Mutating a minibinder against an Asgard MarR family regulator

The target is a MarR family transcriptional regulator from the Asgard group.

Target sequence: MFAGILRSLPPSANFVFYVLDRLGPLPRHRLLDETNLPDRTLGYALEALLKMGLVTKMLDEKDARIRIYDIPSPIIIQA

Starting binder sequence: QSSEDKILDKLKKLFKKLIKIIADDAPAEEFKEFDIDEFEKLIDELAAAGDPATATIVATSKIAKDFLKDELDFIQ

Backbone model:
């Protein structure tokens, strides 16, 4: 169960967040592989999550062209 | 093997259907109409077979199935 802010977002964005919550930080190409979403859909989902502050983007230490996406802190989910 | 291939084909079809529902940001009724029981059954059958060749799609399908269960609980 996720916070009420996630419920204001479309299912595609919620799914991308769900994958990051389960798998931890991932580069974009792995998110594409893991979600199986069309590339454009993944891009829109990530943009929405970034704008809402639910996900952060960082550069890979070894290759600054690679963006790594992560949840900045755990969302406390009520039982 | 031939039985496993049929299960895998069914799983792939259901997985692609679910991903399309998610990707299209479909309304709640499409999520409710998805056959989650059959999806979960096929996942479990392939997982029990333990074939490394299907491990990736089994893992990916499990994540999608868990997401769908949470969505269905929420929209009730």
């Amino acid at each position: 169960m996720f916070a009420g802010i996630l419920r204001s977002l479309p299912p595609s964005a919620n799914f991308v967040f769900y994958v990051l919550d389960r798998l931890g930080p991932l580069p974009r190409h792995r998110l594409l592989d893991e979600t199986n979403l069309p590339d454009r859909t993944l891009g829109y989902a990530l943009e929405a999550l970034l704008k809402m502050g639910l996900v952060t983007k960082m550069l890979d230490e070894k290759d600054a062209r690679i963006r790594i996406y992560d949840i900045p802190s755990p969302i406390i989910i009520q039982a | 093997q031939s039985s496993e291939d049929k299960i895998l084909d069914k799983l792939k079809k259901l997985f692609k259907k679910l991903i399309k529902i998610i990707a299209d940001d479909a309304p709640a009724e499409e999520f409710k109409e998805f056959d989650i029981d059959e999806f979960e059954k096929l996942i479990d059958e392939l997982a029990a077979a333990g074939d490394p060749a299907t491990a990736t799609i089994v893992a990916t399908s499990k994540i999608a199935k868990d997401f769908l269960k949470d969505e269905l609980d929420f929209i009730q």

Every structure and binding outcome described here is computed rather than measured.

The first trial makes the mutation Asp25→Arg in a binder loop, and it comes out behind the starting design in the prediction. Asp25 lies against the target's Pro10 and Pro11 and hydrogen bonds to the backbone and side chain of target Ser12. Arginine only grazes the prolines and makes no such bonds, although binder Ile22 gains contact with Pro11. A short carboxylate can accept hydrogen bonds from a backbone amide and a hydroxyl, a role that the long, positive arginine probably cannot fill. The starting design remains the running best.

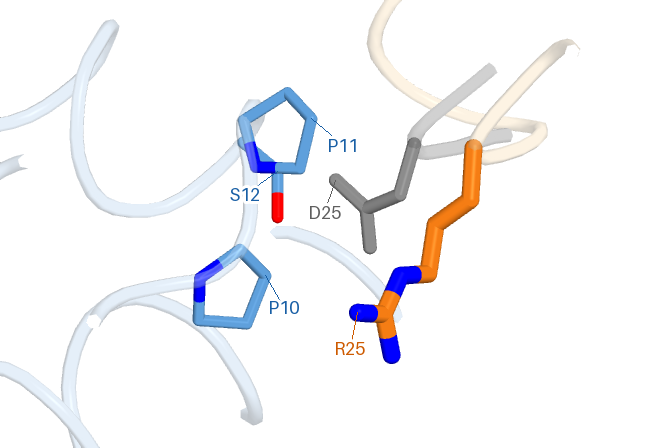
Binder Asp25→Arg beside target Pro10, Pro11 and Ser12, with the old side chain in gray, the new one in orange and the target's residues in blue. In every panel, a dashed line is a polar contact in that particular model; the text counts only contacts that most of the models share.

With Asp70→Glu, in the binder's fourth helix, predicted affinity increases. The aspartate hydrogen bonds to target Tyr18, whereas the glutamate only brushes Tyr18 and target Met1. Glutamate offers the same charge with more reach and flexibility, but these contacts do not explain the gain. Glu70 is carried forward in the new running best.

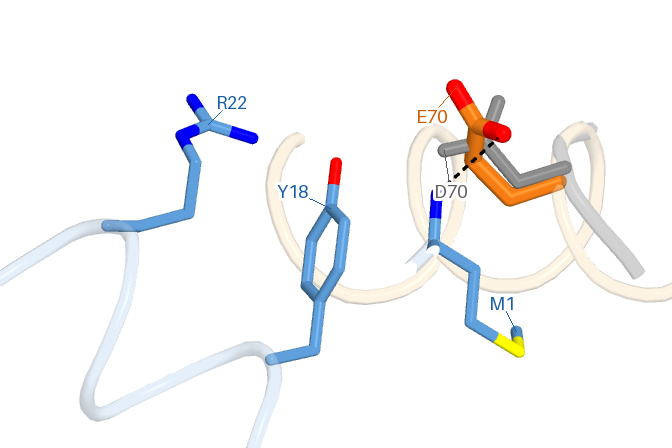
Binder Asp70→Glu with target Met1, Tyr18 and Arg22.

The third trial, Asp25→Val + Asp66→Tyr, is strongly disfavored by the calculation. In the running best, Asp66 on the binder's fourth helix rests against target Tyr18 and forms a salt bridge with target Arg22. The variant cannot be placed reliably on the target, so its contacts are unknown. Valine's side chain cannot hydrogen bond to target Ser12, and tyrosine has no charge to pair with Arg22, so either mutation could be responsible.

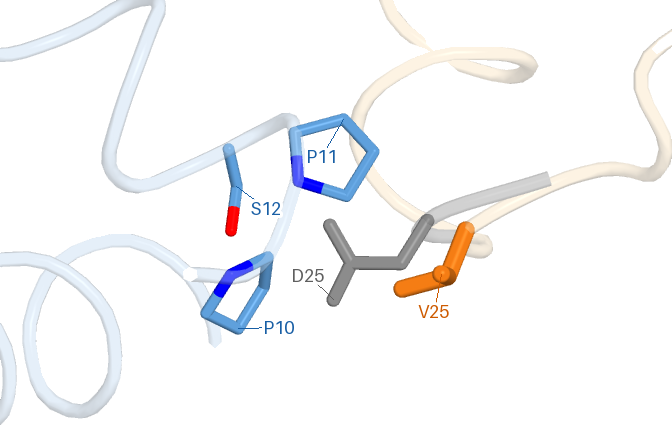
Binder Asp25→Val with target Pro10, Pro11 and Ser12.

Asp25→Tyr, tried alone, makes the design much less likely to bind, by the model. The ring keeps contact with target Pro10 and Pro11, and binder Ile22 also reaches Pro11, but the hydrogen bonds to target Ser12 disappear. This suggests that covering the prolines cannot replace the polar interactions of the aspartate.

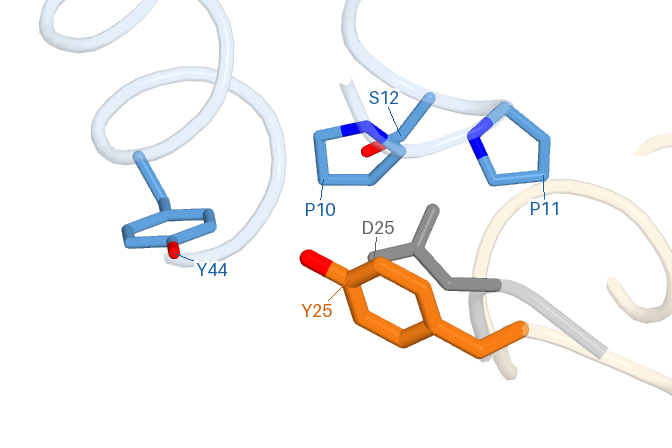
Binder Asp25→Tyr with target Pro10, Pro11, Ser12 and Tyr44.

The fifth trial combines Ile19→Phe + Phe67→Tyr, and predicted affinity decreases sharply. Ile19, in the binder's first helix, sits against target Phe15, Asn36 and Leu37, and phenylalanine trades Leu37 for Thr35. In the fourth helix, Tyr67 keeps the contacts of Phe67 with target Asn14, Phe15 and Tyr18, and also meets target Pro11 and hydrogen bonds to its backbone. Binder Ile63 additionally reaches target Val19 and Arg22. The larger side chains may disturb a close fit despite these additions, but their effects cannot be separated.

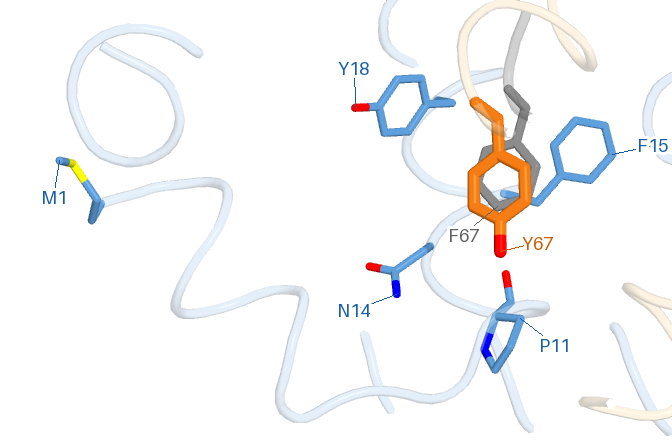
Binder Phe67→Tyr with target Pro11, Asn14, Phe15 and Tyr18.

Changing the binder by Phe15→Trp + Phe67→Thr is predicted to impair binding severely. The binder's own Phe15, in its first helix, normally leans on target Asn36. The model finds no dependable arrangement for the new complex. Threonine is probably too small to cover the target's Phe15 and Tyr18 as a ring does, though the bulk of Trp15 could also contribute.

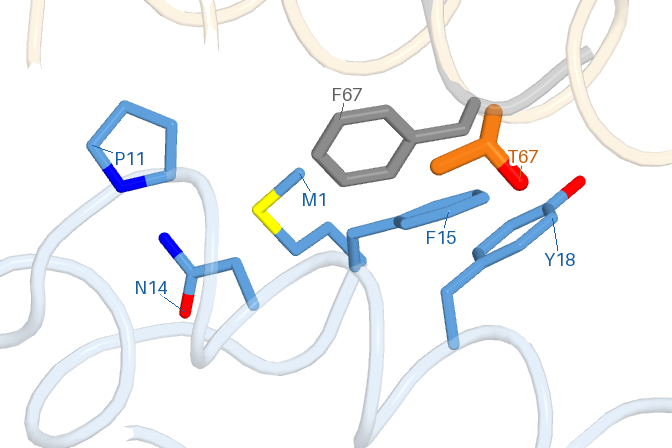
Binder Phe67→Thr, overlaid on the earlier design's pose, with target Pro11, Asn14, Phe15 and Tyr18.

In the seventh trial, Ile19→Leu + Ile63→Thr comes out behind in the prediction. Leu19 keeps target Asn36 but loses target Phe15 and Leu37. Ile63, in the binder's fourth helix, spans target Tyr18 and Leu23, whereas the smaller, more polar threonine retains only Tyr18. Each mutation thins the hydrophobic contact, which plausibly accounts for their joint result. Leucine is the same size as isoleucine, yet its different branching need not fit the same surface.

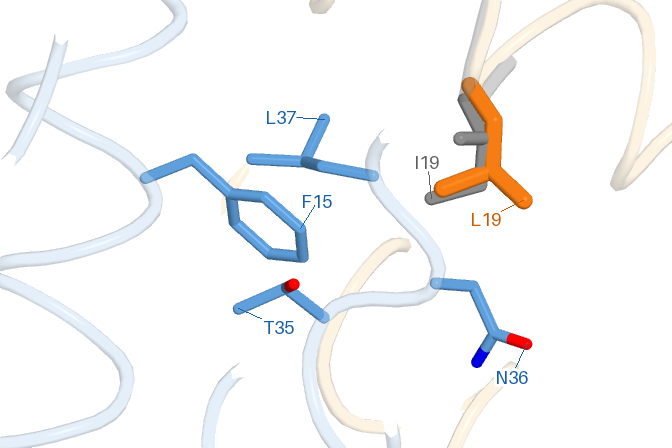
Binder Ile19→Leu with target Phe15, Thr35, Asn36 and Leu37.

The calculation heavily disfavors Ala26→Val + Glu71→Gln. Binder loop residue 26 only skims target Pro11, whether it is alanine or valine. In the running best, Glu71 of the fourth helix lightly touches target Pro11 and Asn14, and glutamine keeps just the touch on Asn14. Such faint contacts do not explain so large a change. The lost negative charge or a branched residue constraining the loop might be involved.

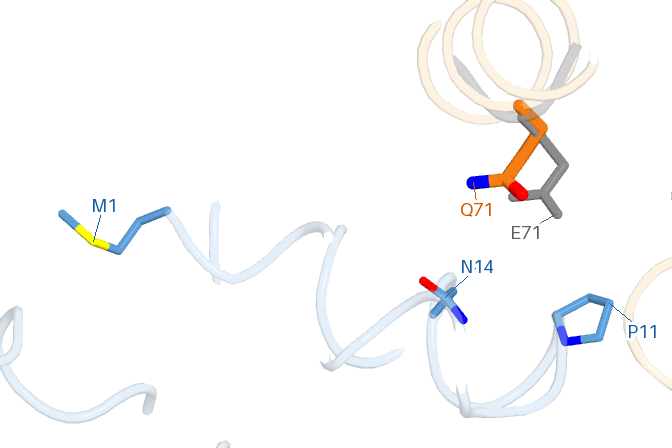
Binder Glu71→Gln with target Met1, Pro11 and Asn14.

The ninth trial is Ile22→Ser, in the binder's first helix, and it brings a large decrease in predicted affinity. Isoleucine fits against target Ser12 and Phe15, while the serine variant has no trustworthy placement on the target. As this is the only mutation, the loss belongs to position 22. The likely reason is that a small hydroxyl side chain cannot supply the nonpolar surface that covers the target's ring.

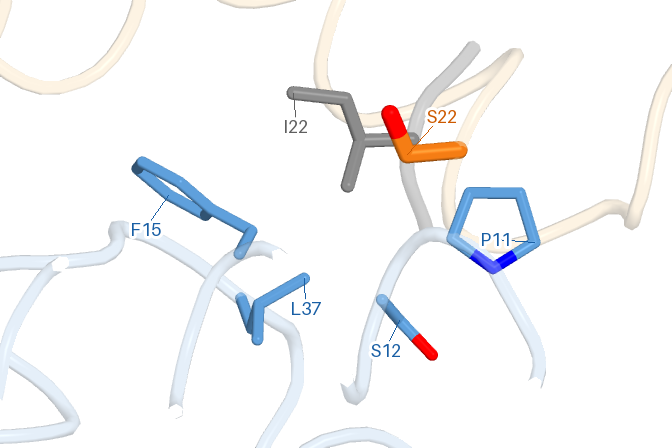
Binder Ile22→Ser with target Pro11, Ser12, Phe15 and Leu37.

Asp25→Tyr + Phe67→Tyr falls far behind the running best in the prediction. Tyr25 again lacks the hydrogen bonds to target Ser12, while Tyr67 lies on target Asn14, Phe15 and Tyr18 as phenylalanine does. Among other shifts, binder Thr60 gains a hydrogen bond to target Glu34, binder Ala23 leaves target Pro38, and binder Asp66 leaves Tyr18. Tyr25 is already very costly alone, so this trial shows only that Tyr67 does not rescue it.

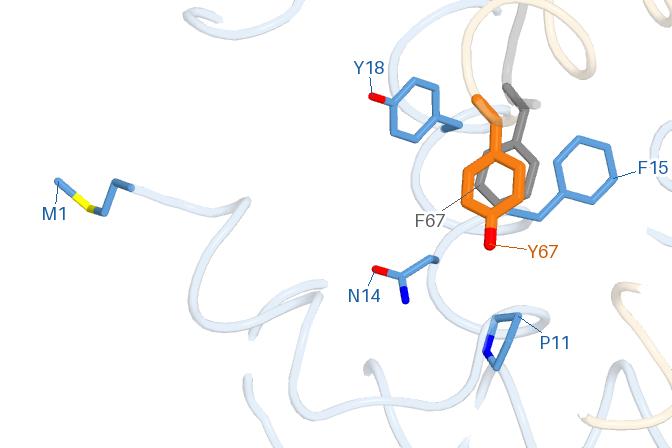
Binder Phe67→Tyr beside target Met1, Pro11, Asn14, Phe15 and Tyr18.

The eleventh trial, Ala64→Ile in the binder's fourth helix, is predicted to impair binding. Both side chains touch target Phe15, but with isoleucine present, binder Ile19 loses its contacts with target Phe15 and Leu37. The added bulk appears to displace a neighbor from the hydrophobic patch, which suggests that alanine suits this position because it is small.

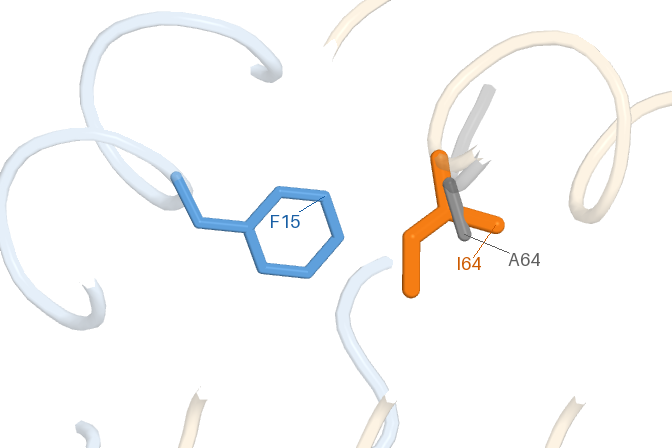
Binder Ala64→Ile with target Phe15.

With Asp25→Lys + Thr60→Ser, the model rates the design far less likely to bind. Lysine keeps only target Pro10, giving up Pro11 and the hydrogen bonds to Ser12. Binder Ile22 picks up Pro11, and binder Ala23 loses target Pro38. In the fourth helix, Thr60 only grazes target Glu34, and serine is similarly loose against Asp33 and Glu34. The earlier single mutations make position 25 the likelier cause, although this pair does not isolate it.

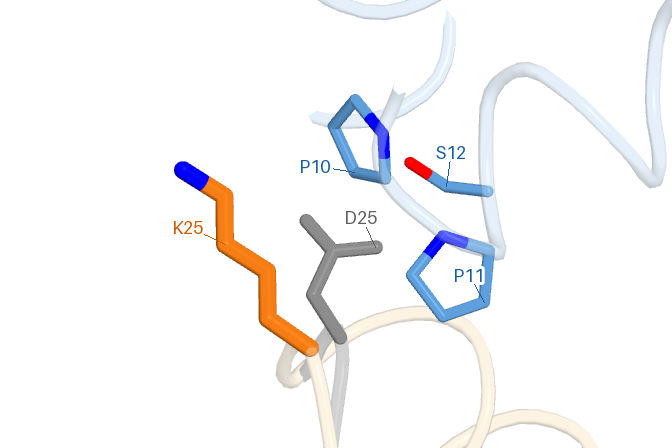
Binder Asp25→Lys with target Pro10, Pro11 and Ser12.

The thirteenth trial pairs Asp25→Gly + Ile63→Glu and is strongly disfavored by the calculation. No reliable complex emerges, so only the old contacts offer guidance. Glycine removes the side chain that bonds to target Ser12 and may loosen the loop. Glutamate puts a charge where isoleucine meets target Tyr18 and Leu23, a largely nonpolar surface. Either could be costly.

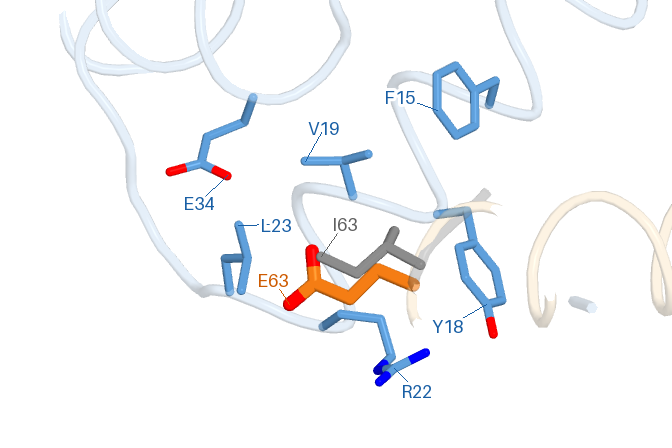
Binder Ile63→Glu, overlaid on the earlier design's pose, with target Phe15, Tyr18, Val19, Arg22, Leu23 and Glu34.

Predicted affinity decreases steeply with Ala64→Glu. The alanine methyl group rests on target Phe15, and with glutamate the model cannot settle on a bound position. Burying a carboxylate beside that ring would mean stripping away its water. Taken with the isoleucine result, this points to a site with little room and probably little tolerance for charge.

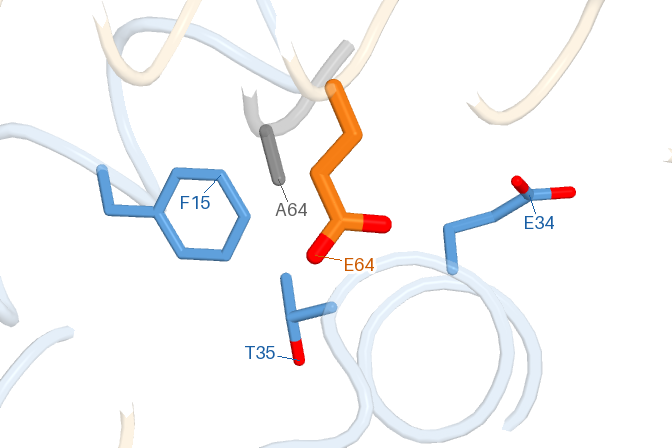
Binder Ala64→Glu, overlaid on the earlier design's pose, with target Phe15, Glu34 and Thr35.

The fifteenth trial, Asp25→Phe, comes out far behind in the prediction. Like tyrosine, phenylalanine covers target Pro10 and Pro11 while binder Ile22 gains Pro11, and the hydrogen bonds to target Ser12 are absent. Rings with and without a hydroxyl thus fare alike, supporting the inference that this site needs a compact hydrogen bond acceptor.

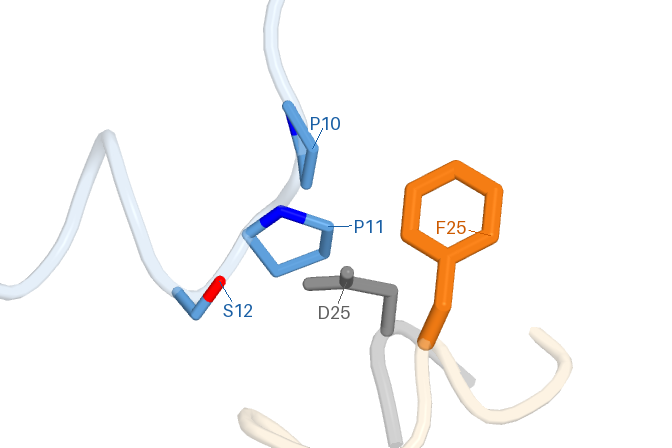
Binder Asp25→Phe with target Pro10, Pro11 and Ser12.

Ala23→Val, in the binder's first helix, is predicted to impair binding greatly. Valine still meets target Pro38, and binder Ile22 and Ile63 gain target Pro11 and Val19, respectively. However, binder Asp25 loses its contact with target Pro10 and its hydrogen bonds to Ser12. The extra methyl groups seem to shift the nearby loop, so a mutation can disable the aspartate without replacing it.

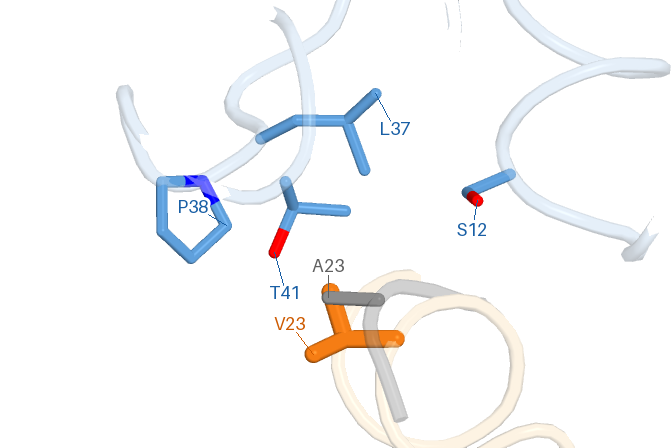
Binder Ala23→Val with target Ser12, Leu37, Pro38 and Thr41.

The seventeenth trial places Thr60→Lys + Phe67→Trp in the binder's fourth helix, and the calculation favors it. Where threonine hardly reaches target Glu34, the long, positive Lys60 lies along target Asp33, forms a salt bridge with it, and hydrogen bonds to its backbone and to target Asn36. Trp67 keeps target Phe15 and Tyr18, extends to Pro11, and hydrogen bonds to Asn14, as an indole can and a phenyl ring cannot. Binder Glu70 also gains a hydrogen bond to Tyr18, and binder Glu71 a salt bridge with target Arg7. Neither mutation can be credited alone, and both enter the running best.

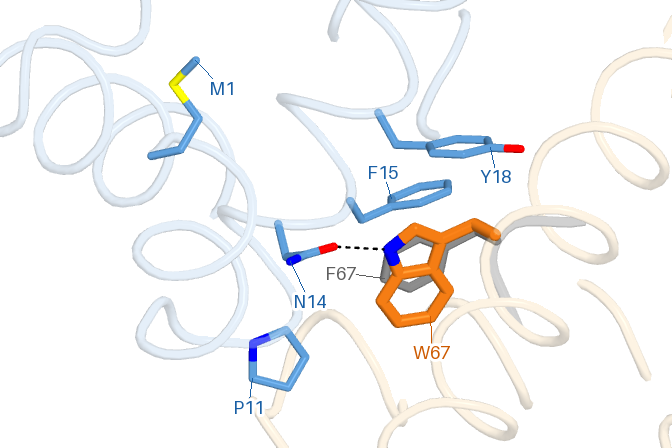
Binder Phe67→Trp with target Pro11, Asn14, Phe15 and Tyr18.

Adding Phe15→His + Asp66→Met to this binder leaves predicted affinity about the same. His15 hydrogen bonds to target Asn36, which phenylalanine simply leans on, while binder Lys60 loses its own bond to Asn36. Met66 keeps contact with target Tyr18 but gives up the salt bridge with Arg22. Gains and losses may cancel, or each may be small. Neither mutation is kept.

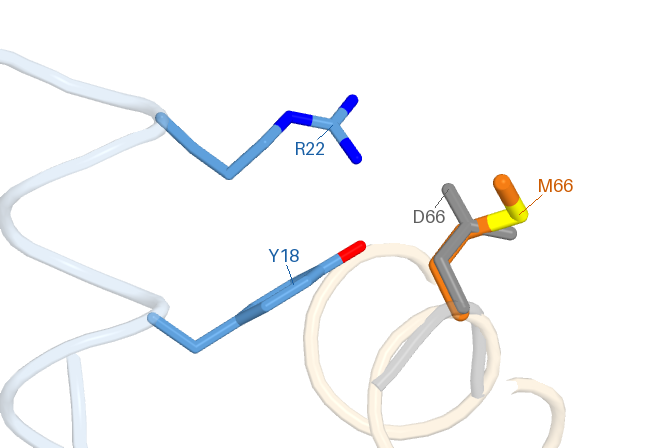
Binder Asp66→Met with target Tyr18 and Arg22.

The best design overall carries Thr60→Lys + Phe67→Trp + Asp70→Glu. It comes out ahead of the starting design in the prediction, and its interface is modelled with confidence.

Final binder sequence: QSSEDKILDKLKKLFKKLIKIIADDAPAEEFKEFDIDEFEKLIDELAAAGDPATATIVAKSKIAKDWLKEELDFIQ

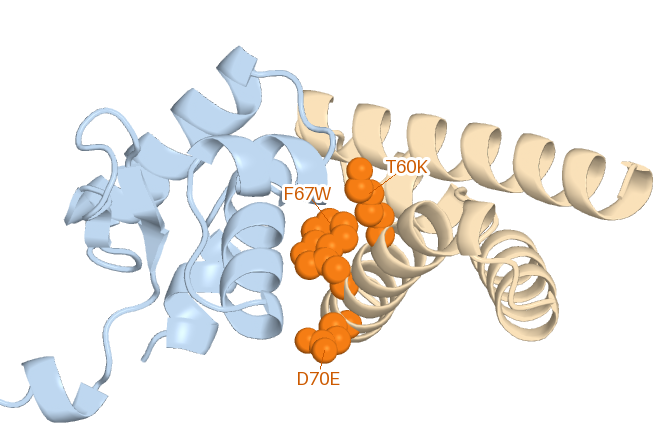
The whole final complex, with the target in pale blue, the binder in pale orange, and binder Lys60, Trp67 and Glu70 as orange spheres.

The predictions favor a binder that combines a precise polar anchor with a closely fitted hydrophobic patch. The anchor is binder Asp25, hydrogen bonded to target Ser12, and every variant that replaces it is disfavored. The patch uses binder Ile19, Ile22 and Ala64 around target Phe15, with Ile63 against target Tyr18 and Leu23. Single mutations support a sizable nonpolar residue at binder position 22 and alanine at 23 and 64, while the case for isoleucine at 19 and 63 rests on paired mutations.

Along the binder's fourth helix, the calculation favors glutamate at 70 and, as a pair, lysine at 60 facing target Asp33 and tryptophan at 67 covering target Pro11, Phe15 and Tyr18. Binder Glu71 and Asp66 complement target Arg7 and Arg22, although Asp66 and binder Phe15 can change together with little predicted effect. The predictions argue against basic or aromatic residues at binder position 25, added bulk at 23 or 64, and small polar or charged side chains within the hydrophobic patch, and extra contacts elsewhere do not make up for losing the anchor.